# Changing a minibinder against a bacterial cytidyltransferase-like protein

The target was a bacterial cytidyltransferase-like domain-containing protein.

Target sequence: MSEPFIVHLLNELEQTPFPAVARFDRGEPFPGRVAVLPSAFNPPTVAHMELLELARDVEGIDTTAALLTTRNVDKGLHGATLAQRVAMLLAAVQPGTNRAVLAANAARIAGQGEALRRQFPGVAFDFVAGYDTLVRLFDARYYEDMGATLADFFAHHRVLATNRGEATIEVVREFIESTPAAREFRERILVRELHAHPASLSSTLARDAAARGEQHPAVPAAVAEYIRRHGLYRES

Starting binder sequence: METKEEIKEILKSIAKEFGMEKFMSSEDIEEIADFTYLEQKQNPKFNAEKLIKRFASYIKSLKEQEEEKK

Here is the predicted structure of the unmutated complex.
Amino acid sequence: MSEPFIVHLLNELEQTPFPAVARFDRGEPFPGRVAVLPSAFNPPTVAHMELLELARDVEGIDTTAALLTTRNVDKGLHGATLAQRVAMLLAAVQPGTNRAVLAANAARIAGQGEALRRQFPGVAFDFVAGYDTLVRLFDARYYEDMGATLADFFAHHRVLATNRGEATIEVVREFIESTPAAREFRERILVRELHAHPASLSSTLARDAAARGEQHPAVPAAVAEYIRRHGLYRES
Amino acid sequence: METKEEIKEILKSIAKEFGMEKFMSSEDIEEIADFTYLEQKQNPKFNAEKLIKRFASYIKSLKEQEEEKK
């Protein structure tokens, strides 16, 4: 897909005054259940792809989606534009493999869930979330009425909690059991352990290496080629 | 817009009208037409004509920005 058209679709999304999502891949209509990984993808990493593959270990999951969040994203001042991130994701997924590329104008999982329900009625989504995202999901400060919002979200969707980032899977499990709001929805929260080394999970490390003109230690080959070809993350 | 070929003809017309053939190769037109046609078929609320008209306006703005930098 041409970059001008990707930019156009992202502008249409940003101008939408309610939680909305756009799809950029040309794959089949979604089945009844899809795993989704929300991230900034600046750049997409091998660890992002491994998290999406981990989600396919859940019974009934054959389709995954990378979900670029367009709100609360660090500006393109220090990274790829949103359109360049979509292009990198499209380069990283193989056509015909049930791997989708989405963007949403909502910063948080609850708003993303509303957008997905509106756009894909009848599709249930399993949201891949690390510890920090899981904690924010159950933080009342982000809601006018957390109980009502989460009840609506979990009526349609699930969370796949993982050890993405620095937290161990044991910390993730303890949070769910010790947090009344999370415990209330525990049957809608799946737990899966990612066994990859935590340092390889960082887009920050990939950007820092590129800024020094170094090889990206943990980006997909197609993403590395895109970065090189477009001179992304370079300080010079 | 009823068919992929109708969408392609509109895109070719826009490219010619605004002298924007360098931003809209034949491959770009094919991909945009495929996307628009599939979206129109899958989503009854999707307005292909509105999307393409807004895209034409965006392409025109890119050309104007390039010419102002000369």
């Amino acid at each position: 897909m041409s970059e001008p058209f990707i930019v156009h679709l992202l502008n249409e999304l940003e101008q939408t005054p309610f939680p909305a999502v756009a799809r950029f891949d040309r794959g089949e209509p979604f089945p009844g259940r899809v795993a989704v990984l929300p991230s900034a993808f600046n750049p997409p990493t091998v660890a992002h792809m491994e998290l999406l593959e981990l989600a396919r270990d859940v019974e009934g999951i054959d389709t995954t989606a990378a979900l670029l969040t367009t709100r609360n994203v660090d500006k393109g001042l220090h990274g790829a534009t949103l359109a360049q991130r979509v292009a990198m994701l499209l380069a990283a997924v193989q056509p015909g493999t049930n791997r989708a590329v989405l963007a949403a104008n909502a910063a948080r999982i609850a708003g993303q869930g509303e957008a997905l329900r509106r756009q894909f009625p009848g599709v249930a989504f399993d949201f891949v979330a690390g510890y920090d995202t899981l904690v924010r999901l159950f933080d009342a400060r982000y809601y006018e009425d957390m109980g009502a919002t989460l009840a609506d979200f979990f009526a349609h969707h699930r969370v796949l909690a993982t050890n993405r980032g620095e937290a161990t899977i044991e910390v993730v499990r303890e949070f769910i059991e010790s947090t009344p709001a999370a415990r209330e929805f525990r049957e809608r929260i799946l737990v899966r352990e990612l066994h990859a080394h935590p340092a390889s999970l960082s887009s920050t490390l990939a950007r820092d290496a590129a800024a020094r003109g170094e090889q990206h230690p943990a980006v997909p080959a197609a993403v590395a080629e895109y970065i090189r070809r477009h001179g992304l993350y370079r300080e010079s | 817009m009823e068919t992929k070929e109708e969408i392609k003809e509109i895109l070719k017309s826009i490219a010619k009208e605004f002298g924007m053939e360098k931003f809209m190769s034949s491959e770009d037109i094919e991909e945009i037409a495929d996307f628009t046609y599939l979206e129109q078929k899958q989503n009854p609320k999707f307005n292909a004509e509105k999307l393409i008209k807004r895209f034409a306006s965006y392409i025109k703005s890119l050309k104007e920005q390039e010419e102002e930098k000369k």

Every structure and binding effect described here was computed, not measured.

## The binder's second and third helices

The first mutant carried L51W, in the binder's third helix. No contacts could be assigned to L51, because the starting design, which served as the initial parent, could not be placed reliably on the target. For this mutant, predicted affinity stayed about level with the parent's. Its placement was just as uncertain, so a larger aromatic side chain here was apparently not enough to settle the binder. The change was dropped.

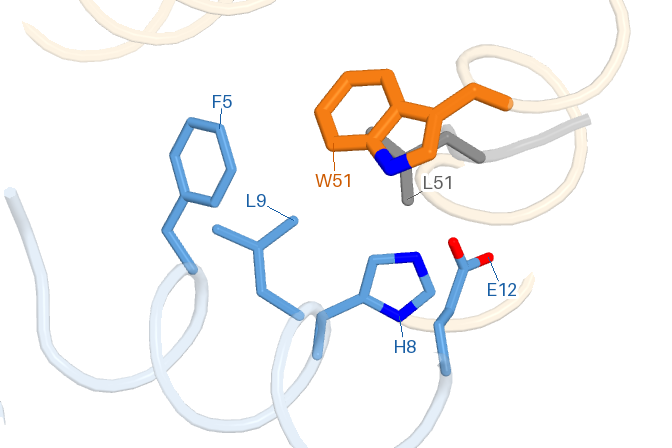
L51W is shown with the old side chain in gray, the new one in orange, and target residues F5, H8, L9 and E12 in blue. Dashes in these pictures mark polar contacts in a single prediction; a bond that most other predictions lack is treated as absent in the text.

The next mutant combined D28E, in the second helix, with N43D, in the loop after it; neither original residue had assignable contacts. Together, it seemed, they left predicted affinity far higher. The binder now had a defined position, with its E28 hydrogen-bonded to target S2 and its D43 grazing target Q119. Glutamate's extra methylene may have brought the carboxylate within reach of S2, but neither change was tested alone. This mutant became the parent.

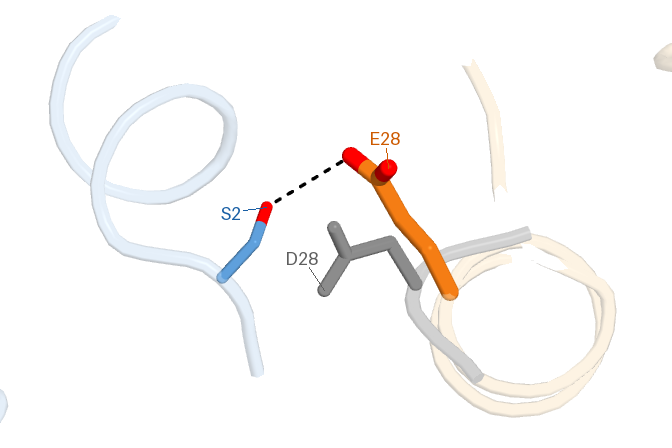
The binder's D28E change is shown with target S2.

I32Y, in the second helix, came with Y58V, in the third. Binder I32 had rested against target F5, and binder Y58 against P4, F5 and H8 on a target helix. The predicted consequence of this pair was much worse binding. No reliable complex emerged. Tyrosine may have crowded position 32, or the short valine may have left the target helix poorly covered.

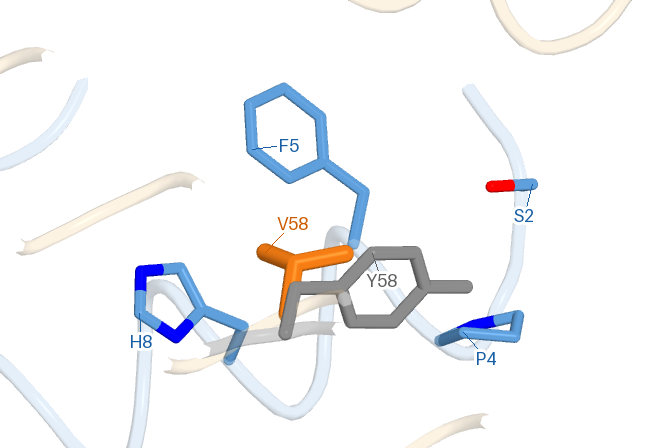
Y58V is shown with target S2, P4, F5 and H8.

## Facing the target's N-terminal helix

R54M replaced a third-helix arginine that lay against target F5 and L9 and formed a salt bridge with target E12. Compared with the parent, it produced far looser modelled binding. The mutant could not be docked with confidence. Methionine offers a long nonpolar chain, much like arginine's stem, but no positive charge, so losing the salt bridge was a plausible cause.

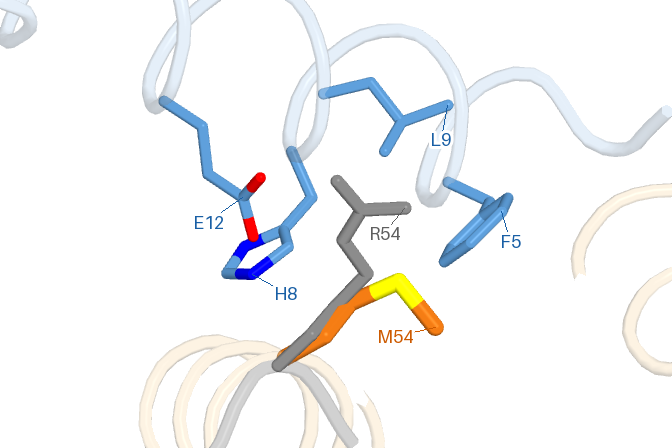
R54M is overlaid on the parent's pose, beside target F5, H8, L9 and E12.

The binder was then altered by L38M together with R54M. Its L38, in the second helix, had touched target R26, while its R54 had engaged target F5, L9 and E12. Its predicted grip was greatly loosened, and its position became uncertain. Since R54M alone had done the same, this said little about L38M, except that it offered no rescue.

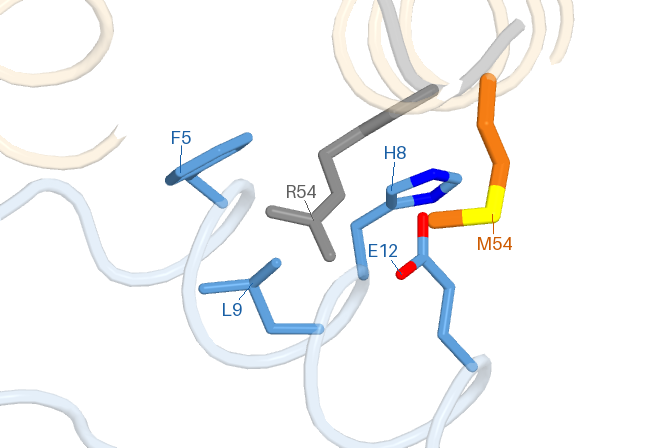
R54M from the double mutant is superimposed on the parent's pose, with target F5, H8, L9 and E12.

E28S and Y58D changed the binder glutamate that hydrogen-bonded to target S2 and the tyrosine that covered target P4, F5 and H8. For this mutant, computed affinity fell far below the parent's. There was no trustworthy arrangement to inspect. Serine may have been too short to reach S2, and a small, charged aspartate would be a poor substitute for a ring lying against proline and phenylalanine. Either change could have been responsible.

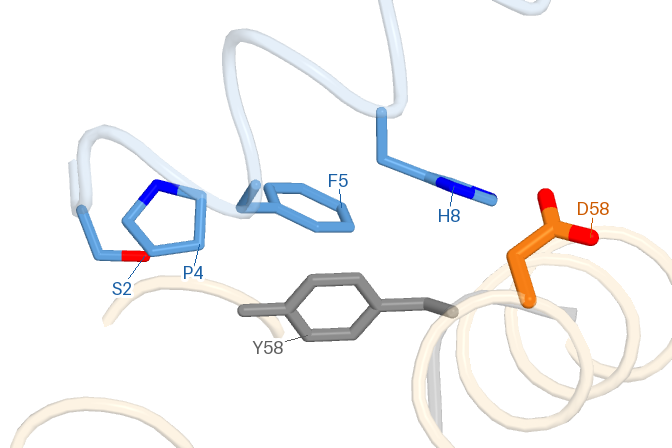
Y58D is laid onto the parent's pose, near target S2, P4, F5 and H8.

R54K put another positively charged residue in place of the binder arginine that met target F5, L9 and E12. It appeared to leave predicted affinity much lower, with no dependable binding position. Charge alone was therefore probably insufficient. Arginine's flat guanidinium group reaches farther than lysine's amine and can make paired hydrogen bonds to a carboxylate, a geometry that may have suited E12.

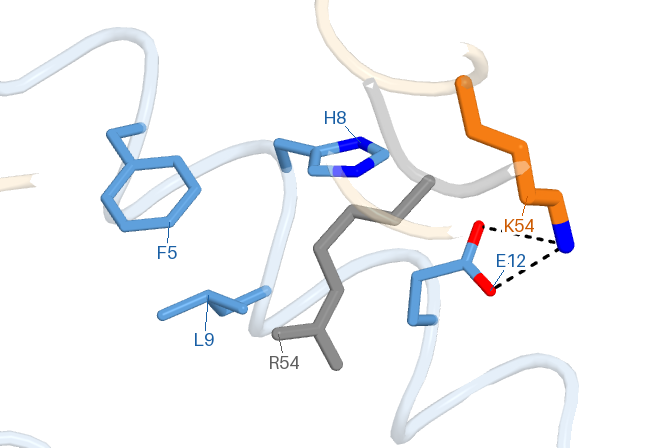
R54K is shown with target F5, H8, L9 and E12.

## The target's F24–P29 loop and the neighbouring helix

Q42W lay at the end of the binder's second helix, where glutamine had hydrogen-bonded to target R23 and leaned on R23 and P29. The consequence of this change was a large predicted improvement in binding. Tryptophan gave up the hydrogen bond to R23 but lay against target R23, D25, R26 and P29, and hydrogen-bonded to the backbone of target G27. Elsewhere, the backbone of binder Y58 gained a hydrogen bond to target H8. The indole probably suited this loop because it combines a broad surface with a hydrogen-bond donor. Q42W joined the parent.

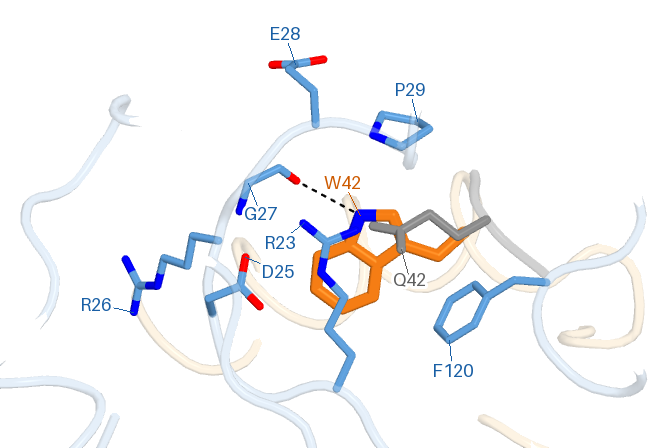
Q42W is shown with target R23, D25 through P29, and F120.

E28R and Y58L came next. Binder E28 had hydrogen-bonded to target S2, and binder Y58 had covered target P4, F5 and H8 while bonding to H8 through its backbone. Set against the new parent, the pair produced much looser predicted binding. Neither new residue kept a lasting contact, and the binder shifted: its F35 left target R23, and its R54 left target F5 and L9. The charge reversal, the missing aromatic ring, or both may have unseated it.

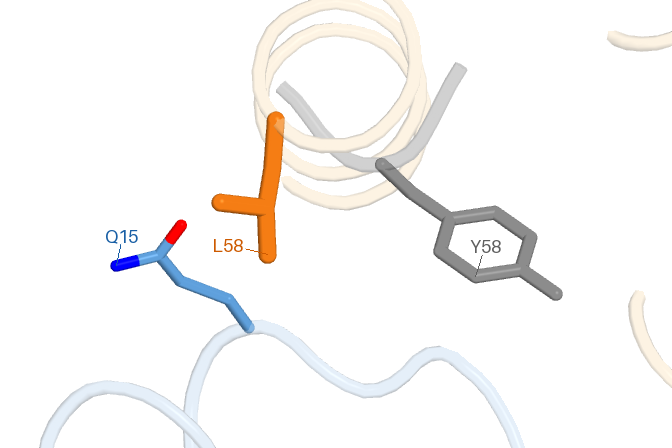
Y58L is shown with target Q15, with the parent binder laid onto the mutant's pose.

The binder was again altered by R54M, now with W42 present. In this parent, R54 lay against target F5, L9 and E12, formed the salt bridge with E12, and hydrogen-bonded through its backbone to target H8. The modelled grip was greatly weakened, and no convincing complex formed. The added loop contacts apparently could not compensate for the arginine.

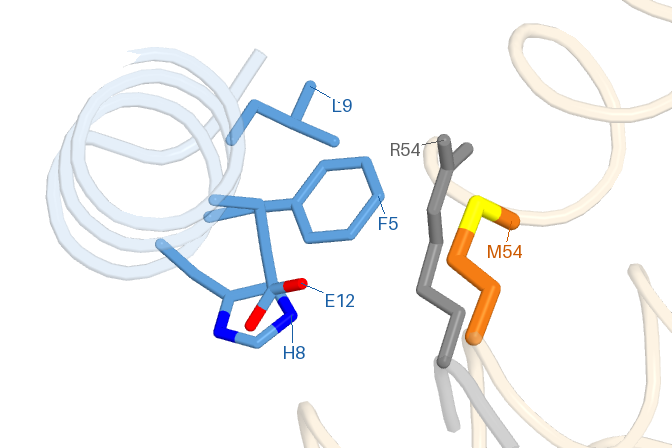
R54M in the W42-containing binder is shown with target F5, H8, L9 and E12.

Another mutant paired E31Q with R54M. Binder E31, in the second helix, had hydrogen-bonded to the backbone of target M1, and binder R54 had met target F5, H8, L9 and E12. For this pair, expected affinity dropped steeply relative to the parent. The binder's placement was unresolved. R54M was enough to account for that, leaving the effect of neutralizing E31 unknown.

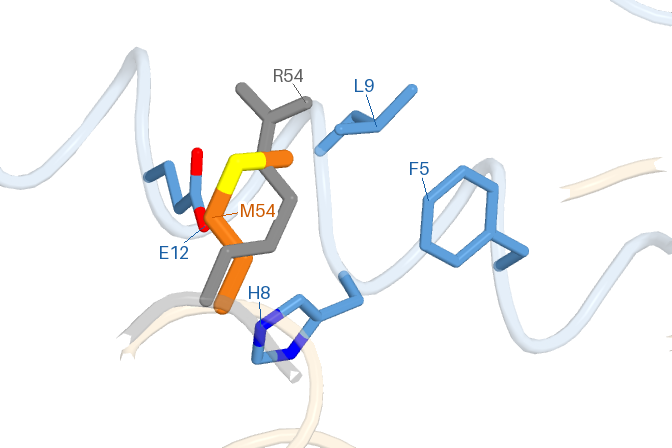
R54M from this mutant is overlaid on the parent's pose, with target F5, H8, L9 and E12.

W42T and R54N changed both the binder tryptophan that spanned target R23 to P29 and the arginine that ran along target F5, H8, L9 and E12. They seemed to leave computed affinity far lower. No position on the target could be assigned with confidence. Both replacements were short and polar, and probably could not cover the same surfaces, although the cost of W42T could not be separated out.

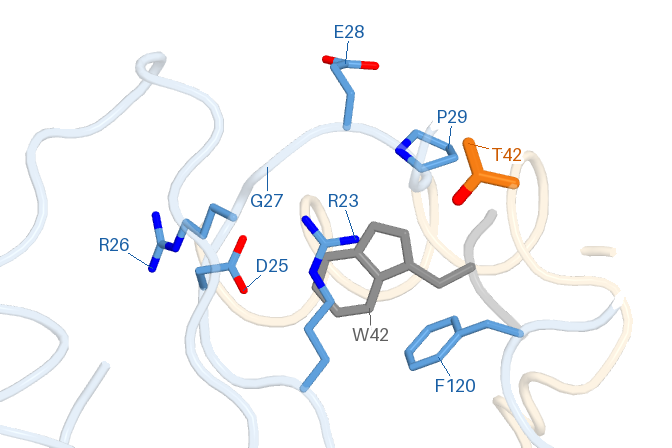
W42T is superimposed on the parent's pose, with target R23, D25 through P29, and F120.

R54F and S57A both lay in the binder's third helix. R54 had contacted target F5, H8, L9 and E12, whereas S57 had only brushed H8. What followed from these changes was much worse predicted binding. Phenylalanine still touched F5 and L9 but lacked the salt bridge, and alanine still brushed H8. Binder S61 gained packing and a hydrogen bond with H8, and binder E28 settled against target S2. However, binder F35 lost target R23 and F24, and binder W42 lost target D25. Nonpolar contact alone seemed unable to replace arginine, though S57A may have contributed.

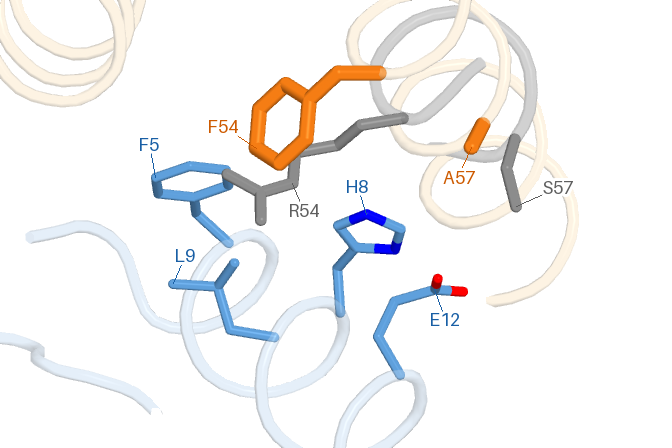
R54F and S57A are shown with target F5, H8, L9 and E12.

I32W enlarged the second-helix residue that sat against target F5. In comparison with the parent, it produced far looser computed binding. Tryptophan reached both F5 and H8 of the target, binder E31 gained contacts with target S2 and F5, and binder K41 formed a salt bridge with target E28. Meanwhile, binder F35 lost target R23 and F24, and binder D43 lost a hydrogen bond to target Q119. The bulky ring may have pushed the helix away from contacts that mattered more than those it added.

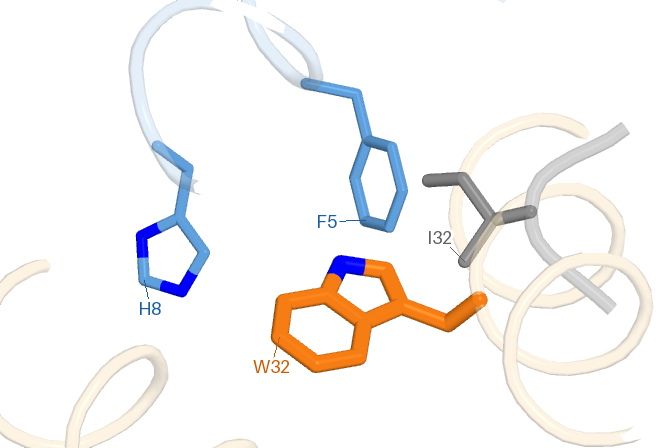
I32W is shown with target F5 and H8.

## In and around the binder's second helix

The binder was altered by S25P, in the loop before the second helix, and D34E, within that helix. S25 had made no persistent target contact, and D34 had only just reached target R26. The predicted grip was tightened. Binder P25 likewise made no lasting contact, while binder E34 formed a salt bridge with R26. The longer acid was a plausible explanation, but proline might also have helped by stiffening the loop. Both changes were carried forward.

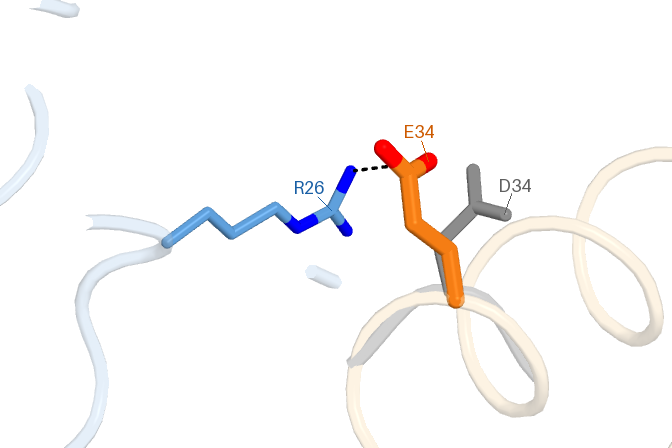
D34E is shown with target R26.

A48K changed a third-helix alanine that had no regular partner on the target. For this mutant, predicted affinity rose above the parent's. The lysine had no regular partner either. Elsewhere, binder F35 gained contact with target R26 as binder W42 lost it, and binder K41 formed a salt bridge with target E28 and lay against target P29. The effect was presumably indirect, and the contacts did not reveal how it arose. A48K was kept.

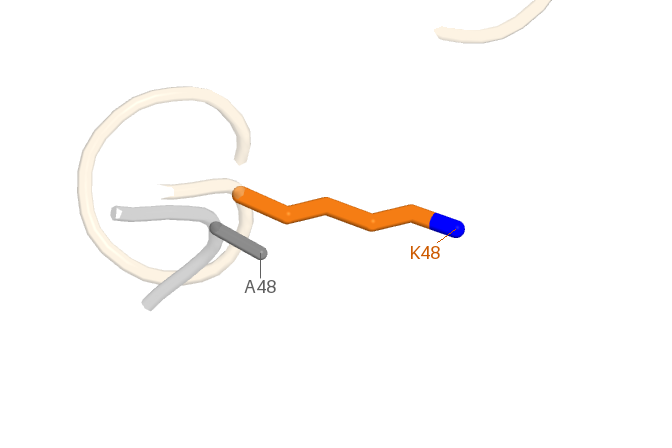
A48K is shown with no target residue near enough to be drawn.

## The whole interface

The best design carried S25P, D28E, D34E, Q42W, N43D and A48K. It was predicted to bind far better than the starting design, with a confidently modelled interface.

Final binder sequence: METKEEIKEILKSIAKEFGMEKFMPSEEIEEIAEFTYLEQKWDPKFNKEKLIKRFASYIKSLKEQEEEKK

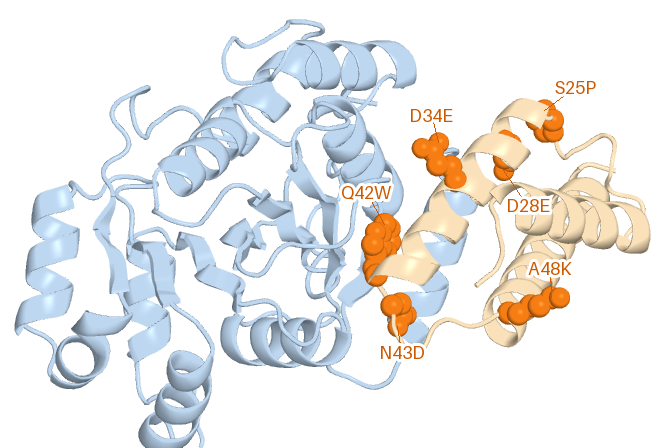
The final complex is shown with the target in pale blue, the binder in pale orange, and side chains that differ from the start as orange spheres.

Along the target's N-terminal helix, the predictions favored arginine at binder position 54, lying against F5 and L9 while pairing with E12. They preferred isoleucine to tryptophan at 32, against target F5. They were also consistent with a need for an aromatic ring at 58, over target P4, F5 and H8, and for glutamate at 28, reaching target S2, although neither position was changed alone.

At the target's loop, they favored tryptophan at binder position 42, with its broad face and its hydrogen bond to the backbone of target G27. The best design also matched charges there, pairing binder E34 with target R26 and binder K41 with target E28. Binder L38 lay against target R26 and G27, and nearby binder D43 hydrogen-bonded to target Q119. Binder F35, never varied, bridged the helix and loop regions. Away from direct contact, lysine was favored over alanine at 48.

The predictions disfavored every mutant that replaced binder R54, even with lysine, every mutant that removed the ring of Y58, and those with a bulky aromatic at 32. Overall, they favored a binder that held the target's helix and loop together, without gaining contact on one at the expense of the other.